# Design review: a minibinder against a Cdc6 C-terminal domain-containing protein

Target, a Cdc6 C-terminal domain-containing protein or one domain of it: MDAIKLKRYVIMELIEKKAGDMQNPKVAVPHSEIILNELRTLPIHSKLVLCACIRLFSKDSSAKVTPMNVFTEYKKLVAKYNVNWLSIGKVTEHIKELEMLGFLKCTYPRMGRHQIRYVLIPEPFEIPRYIEVLREDFGKV

Starting binder, 79 residues: MKMTAEERKRLRARLKRLMKEYYKAYEIVIKNGKRYKIFRKMLSAYVETDEAIEDGEPAEAVEAKLNEFESLIKEFASQ

A model of the two together, with the target as the first chain:
Amino acid sequence: MDAIKLKRYVIMELIEKKAGDMQNPKVAVPHSEIILNELRTLPIHSKLVLCACIRLFSKDSSAKVTPMNVFTEYKKLVAKYNVNWLSIGKVTEHIKELEMLGFLKCTYPRMGRHQIRYVLIPEPFEIPRYIEVLREDFGKV
Amino acid sequence: MKMTAEERKRLRARLKRLMKEYYKAYEIVIKNGKRYKIFRKMLSAYVETDEAIEDGEPAEAVEAKLNEFESLIKEFASQ
């Protein structure tokens, strides 16, 4: 198991323990400096994918966000920063990595006979802290 | 009509001051779960304002977004 997966498991266990100790469990889990430091070390394309998710969340809180929606927004961001964009398959891999680290969550509700993937931000009120970290890479341009 | 470096620094400083109020509101929301709807509007206003500053939008447009963010903070406090 790589270091990112191990750190994520340890962090999630600590979060679950704190939620169990509180009167109002799991209302919001504070991100430790460890989680924000992991965000700082992610590849630039993972960071751009997370930025795309944040933008989509901010435009419409009721919007159902799919991987294709994320890819479309991601392409706008890579164009802005003069970076070559990855295929949707590679973007989907980054979505999965971000989910494994806890920055995103995918759900698979059934829509009739079909299962559709939606992408959510599980800790939306932490978004300003994510943005602060992400700005370290992108705010200079 | 791009934002100057001095304007960016000033507008960033104002946004940073308003974020102190955002985090006070956040503590209230996570503690009792109330006022989620208005707090969600505050989050959206922050993201739009931050993006406008990073995109170098005219200072007047960013000032309008900062005013809206501040107005939502006041609305939160009044509930």
């Amino acid at each position: 198991m790589d270091a990112i997966k191990l750190k994520r498991y340890v962090i999630m266990e600590l979060i679950e323990k704190k939620a169990g100790d509180m009167q109002n469990p799991k209302v919001a889990v504070p991100h430790s400096e460890i989680i924000l430091n992991e965000l700082r070390t992610l590849p630039i394309h993972s960071k751009l994918v997370l930025c795309a998710c944040i933008r989509l969340f901010s435009k419409d809180s009721s919007a159902k966000v799919t991987p294709m929606n994320v890819f479309t927004e991601y392409k706008k961001l890579v164009a802005k920063y003069n970076v070559n964009w990855l295929s949707i398959g590679k973007v989907t891999e980054h979505i999965k990595e971000l989910e494994m680290l806890g920055f995103l969550k995918c759900t698979y509700p059934r829509m009739g006979r079909h299962q559709i993937r939606y992408v959510l931000i599980p800790e939306p009120f932490e978004i300003p802290r994510y943005i602060e970290v992400l700005r370290e890479d992108f705010g200079k341009v | 009509m791009k934002m100057t470096a001095e304007e960016r620094k000033r507008l960033r400083a104002r946004l940073k001051r308003l974020m102190k109020e955002y985090y006070k509101a956040y503590e209230i929301v996570i503690k009792n779960g109330k006022r989620y709807k208005i707090f969600r509007k505050m989050l959206s206003a922050y993201v739009e304002t931050d993006e406008a500053i990073e995109d170098g939008e005219p200072a007047e447009a960013v000032e309008a977004k900062l005013n809206e963010f501040e107005s939502l903070i006041k609305e939160f406090a009044s509930q």

The site centers on a helical stretch of the target where P124, F125, I127, P128 and I131 form a nonpolar surface together with F57. Charged target residues border it, including R55, K80, E126, R129 and R135. The binder meets this site with helices 1 and 2.

All structures and outcomes here are model predictions, and none comes from an experiment. Each round compares one binder mutation with the parent, the best design up to that point.

## Round 1: F39Y

Binder F39, in helix 2, rests against target F125, and tyrosine adds a hydroxyl to its ring. The mutation is predicted to be very harmful. No reliable pose emerges, so the cause is uncertain, but the position may lack room or a partner for a polar group.

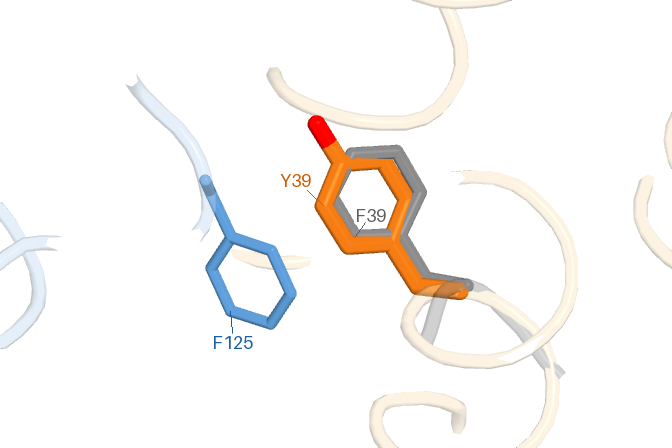
F39Y laid onto the parent's pose near target F125, with the old side chain gray, the new one orange and the target blue. Throughout, dashed lines are the polar contacts of just the one model drawn; a bond that most other predictions lack is treated as absent in the text.

## Round 2: F39M

Flexible methionine replaces the same ring beside target F125. This is expected to reduce affinity sharply. The binder cannot be placed with confidence, which suggests that nonpolar character alone does not satisfy this position.

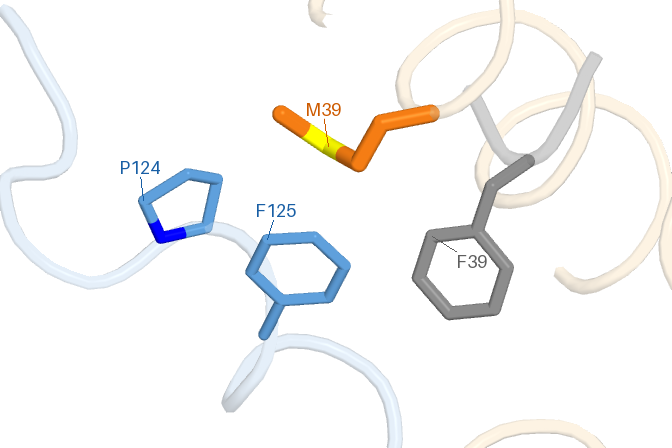
F39M with target P124 and F125.

## Round 3: Y26W

Binder Y26, in helix 1, lies against target F125 and E126 and hydrogen-bonds to E126. Tryptophan here is predicted to be harmful. Its binding geometry is uncertain, though the larger ring may fit poorly and lacks tyrosine's hydroxyl.

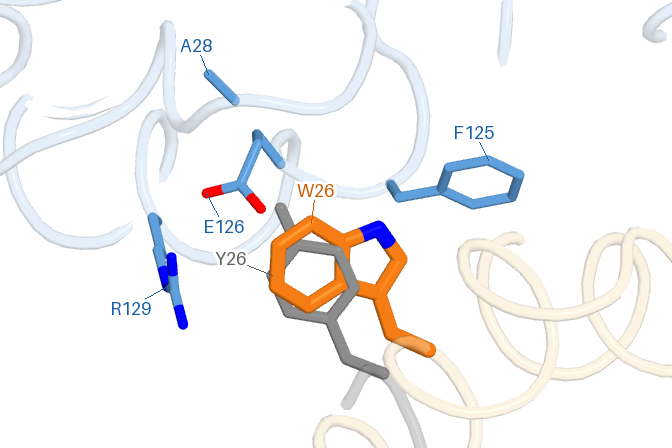
Y26W with target A28, F125, E126 and R129.

## Round 4: L43D

Binder L43, in helix 2, sits among target F57, P124, F125, I127 and P128. Changing it to aspartate is expected to reduce affinity greatly. There is no dependable pose to inspect, but burying a carboxylate on this nonpolar surface would probably be costly.

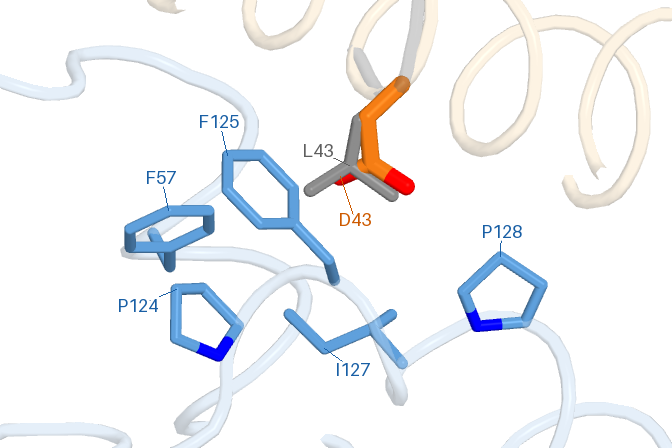
L43D laid onto the parent's pose, with target F57, P124, F125, I127 and P128.

## Round 5: F39I

Branched isoleucine takes the place of binder F39 against target F125. The change is predicted to be very harmful, and the pose is again unresolved. Taken with tyrosine and methionine, this points to a need for phenylalanine's flat, unsubstituted ring.

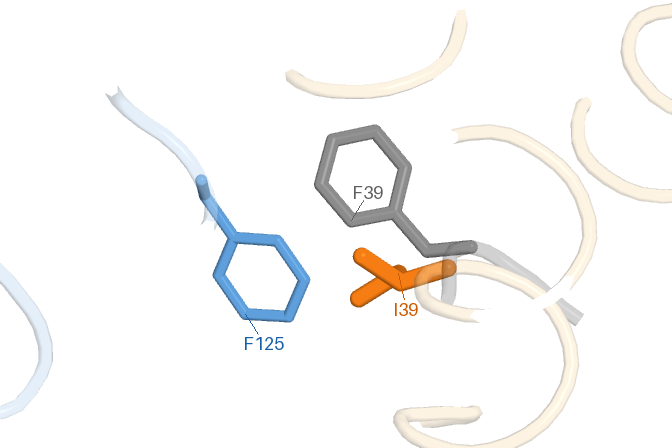
F39I laid onto the parent's pose beside target F125.

## Round 6: D50T

Binder D50, in helix 2, forms a salt bridge with target R135. Neutral threonine is expected to reduce affinity. T50 only grazes target I131, and the bridge is gone. Binder R12 also loses its packing against R135, Y46 its hydrogen bond to R135, and V47 its contact with I131. The aspartate may help hold the arginine in place for its other partners.

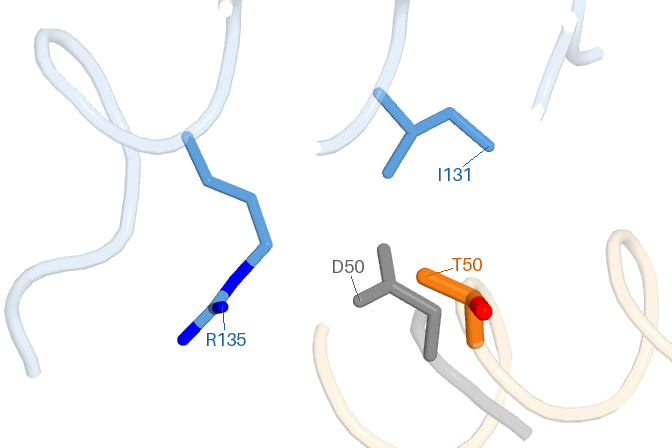
D50T with target I131 and R135.

## Round 7: R12E

Binder R12, in helix 1, lies against target R135 despite their like charges. Reversing its charge is predicted to be harmless but no improvement, so the starting design remains the parent.

E12 hardly reaches R135. Binder E51 and D55 gain contacts with target R55, and E54 a backbone hydrogen bond with target K80, while Y26 loses packing against target E126 and Y46 its hydrogen bond to R135. These changes may cancel out.

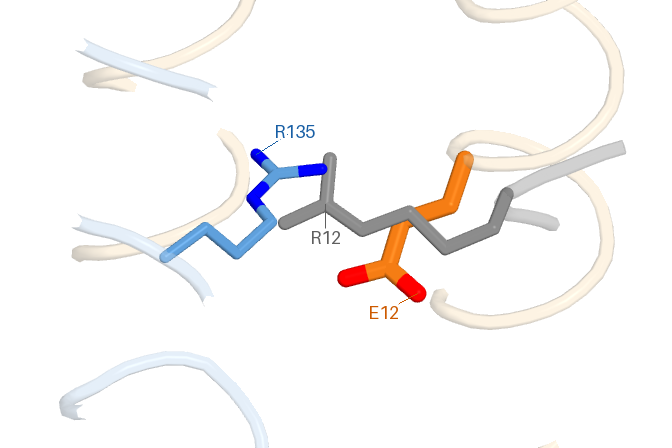
R12E beside target R135.

## Round 8: L43I

Isoleucine replaces binder L43 amid target F57, P124, F125, I127 and P128, moving the branch nearer the backbone. The mutation is predicted to be helpful, and this design becomes the parent.

I43 itself touches less, keeping F125 and I127, but binder V29 now reaches target F125 and binder V47 reaches target I54. The new shape may let neighboring residues settle better while keeping the center nonpolar.

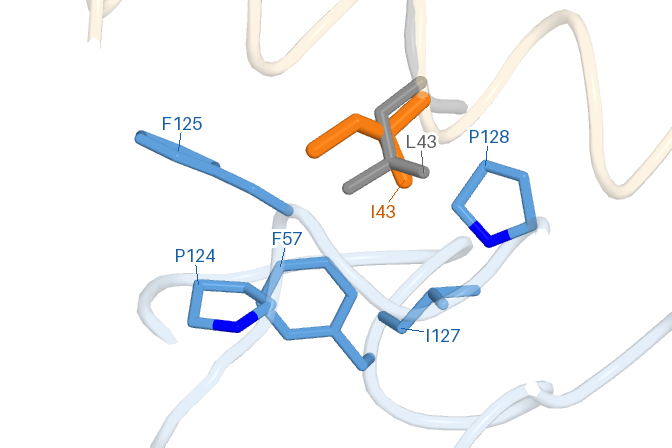
L43I with target F57, P124, F125, I127 and P128.

## Round 9: M19Q

Binder M19, in helix 1, covers target P128. Glutamine, similar in length but polar, is expected to reduce affinity.

Q19 still touches P128, while binder K16 gains a salt bridge to target E132 and Y23 a hydrogen bond to the target F125 backbone. However, binder I43 parts from F125, R12 stops packing against target R135, and Y26 loses its hydrogen bond to target E126. The new polar contacts apparently do not repay these losses.

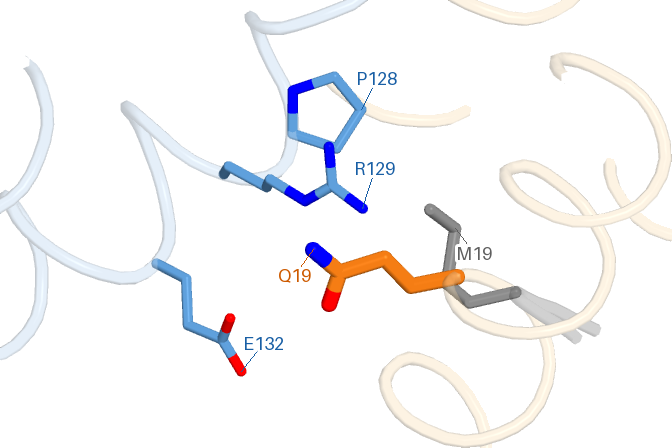
M19Q with target P128, R129 and E132.

## Round 10: R40L

Binder R40, in helix 2, lies along target F57 and S61, hydrogen-bonding to S61 and the F57 backbone. Substituting leucine is expected to enhance affinity, making L43I + R40L the parent. L40 gives up those contacts and rests against target P124. A compact nonpolar side chain may cost less to bury here than a flexible, charged one.

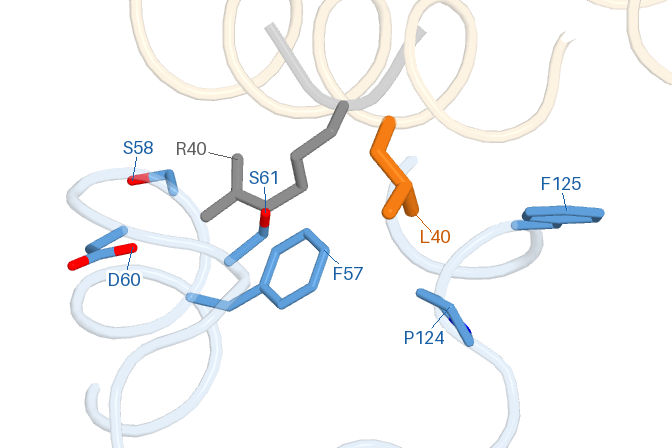
R40L with target F57, S58, D60, S61, P124 and F125.

## Round 11: E27K

Binder E27, in helix 1, has no persistent contact with the target. Switching it to lysine is predicted to be very harmful. K27 finds no lasting partner either, yet the binder shifts and its I30 leaves target F125. The contacts do not explain so large an effect, although altered charge balance could contribute.

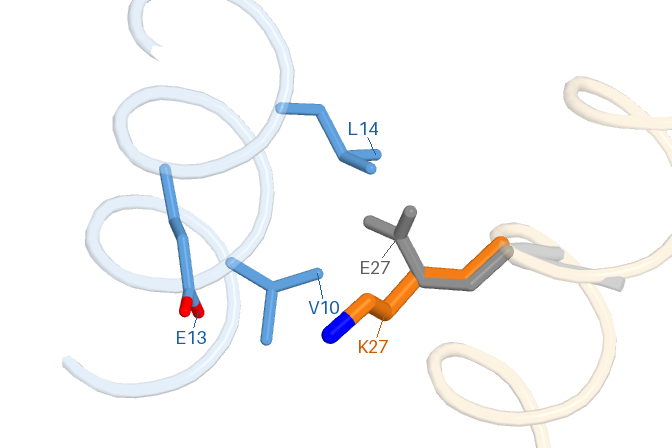
E27K with the parent laid onto the new pose, near target V10, E13 and L14.

## Round 12: Y22W

Binder Y22, in helix 1, hydrogen-bonds to the backbone of target F125 and leans on P128. Tryptophan is expected to reduce affinity substantially.

W22 keeps the P128 contact but loses the hydrogen bond, and the pose moves. Among other changes, binder I43 leaves F125, and L40 trades target P124 for F57. Tyrosine's hydroxyl probably helps set the binder's alignment.

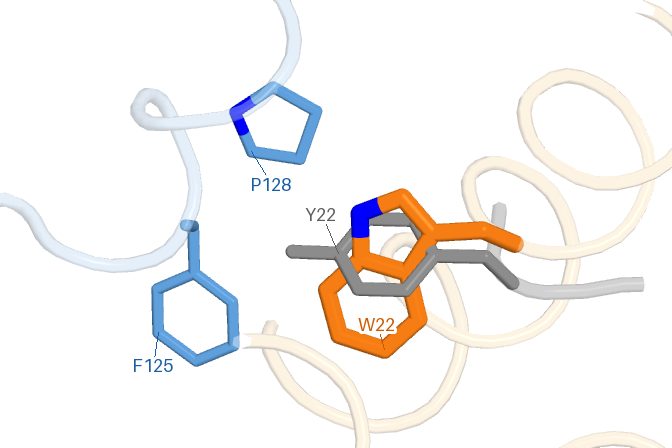
Y22W with target F125 and P128.

## Round 13: Y36L

Binder Y36, in helix 2, also touches target F125. Leucine here is predicted to be harmless, with no clear gain, and is not carried forward. L36 preserves that contact, while binder D50 gains target I131 and L40 loses target P124. Nonpolar bulk seems sufficient at position 36.

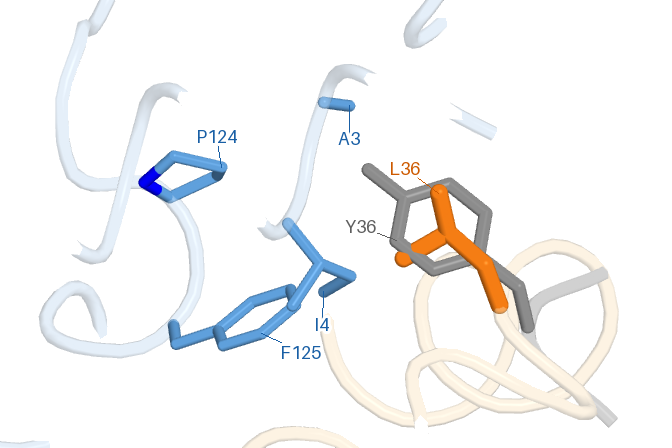
Y36L with target A3, I4, P124 and F125.

## Round 14: Y26P

Proline replaces binder Y26, which in this parent contacts target F125 and hydrogen-bonds to E126. The mutation is predicted to be harmful.

P26 only brushes F125, and the binder repositions. Its Y22 and Y23 move onto F125 and F39 onto target P124, while V29, I30 and Y36 come away from F125. Proline may distort helix 1, and both substitutions tried here suggest that tyrosine's shape and hydroxyl matter.

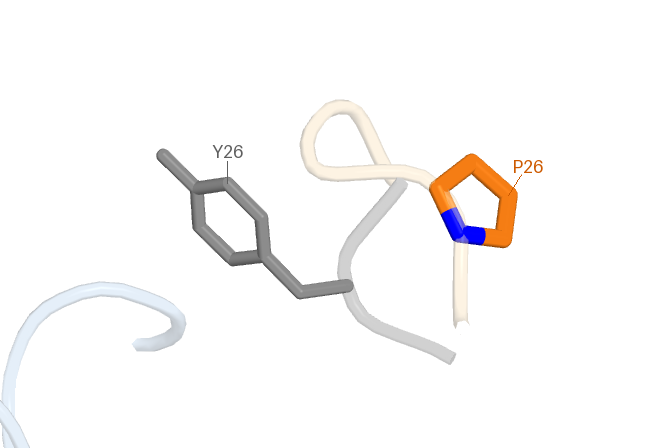
Y26P with the parent laid onto the new pose and no target residue near enough to draw.

## Round 15: Y23E

Binder Y23, in helix 1, lies against target R129. Negatively charged glutamate in its place is expected to reduce affinity. E23 does form a salt bridge with R129, and binder D50 gains contact with target I131. A bridge at the rim may be worth less than the ring's broad contact.

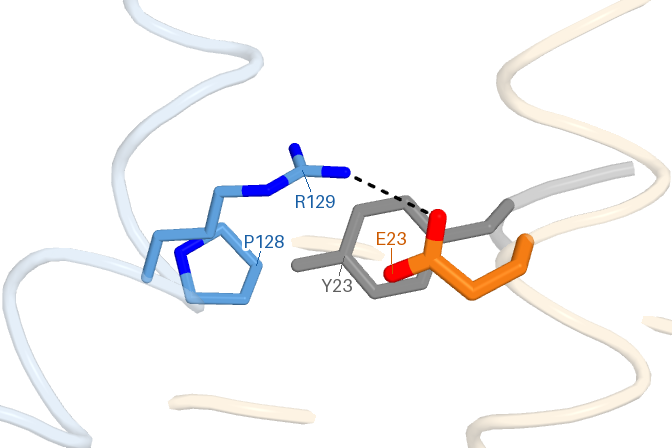
Y23E with target P128 and R129.

## Round 16: I30T

Binder I30, in the loop between helices 1 and 2, touches target F125. The smaller, polar threonine is predicted to be helpful and is kept. T30 has no stable target contact, and binder L40 loses target P124, so the contacts leave the gain unexplained. Threonine may simply suit a partly exposed loop.

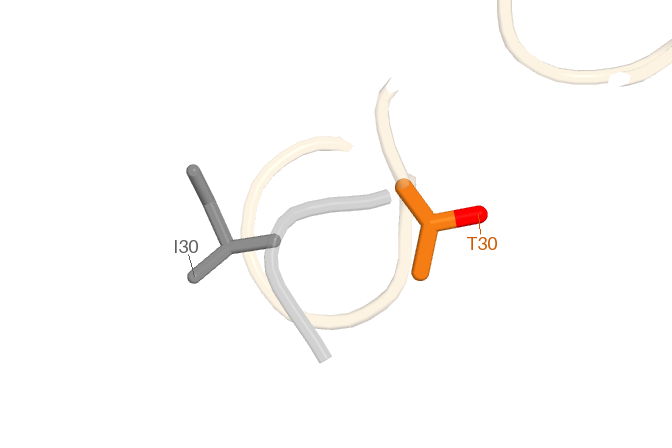
I30T with the parent laid onto the new pose and no target residue within drawing range.

## L43I + R40L + I30T

The best design overall: MKMTAEERKRLRARLKRLMKEYYKAYEIVTKNGKRYKIFLKMISAYVETDEAIEDGEPAEAVEAKLNEFESLIKEFASQ

Together these mutations are expected to enhance affinity greatly over the starting binder, and the interface is modelled with confidence.

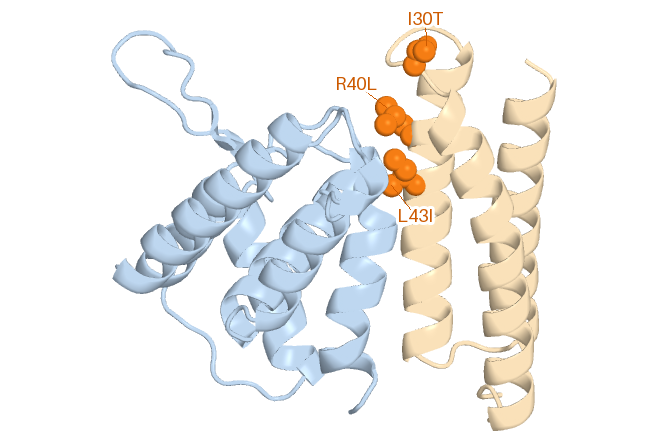
The whole complex, with the target pale blue, the binder pale orange and the side chains of L43I + R40L + I30T as orange spheres.

## What this target wants from a binder

The predictions favor a closely fitted nonpolar cover over target P124 through P128. On the binder, that means phenylalanine at 39, tyrosines at 22 and 26 for both packing and hydrogen bonding, methionine at 19 and isoleucine at 43. Position 36 accepts tyrosine or leucine. Leucine is preferred to arginine at 40 and threonine to isoleucine at 30, although neither makes a steady target contact in the final model.

At the rim, the predictions favor binder D50 paired with target R135 and binder Y23 against target R129, while position 12 tolerates either charge. Binder S44, Y46 and V47 extend the interface, and E51, E54 and D55 face the target's basic R55, K80 and R135, but none of these binder positions is tested by mutation.

The changes to avoid are polar side chains like glutamine at 19 or aspartate at 43, a reshaped side chain at 39, tryptophan at 22 or 26, and proline at 26. Lysine at 27 is also strongly disfavored, even though that position has no steady contact with the target.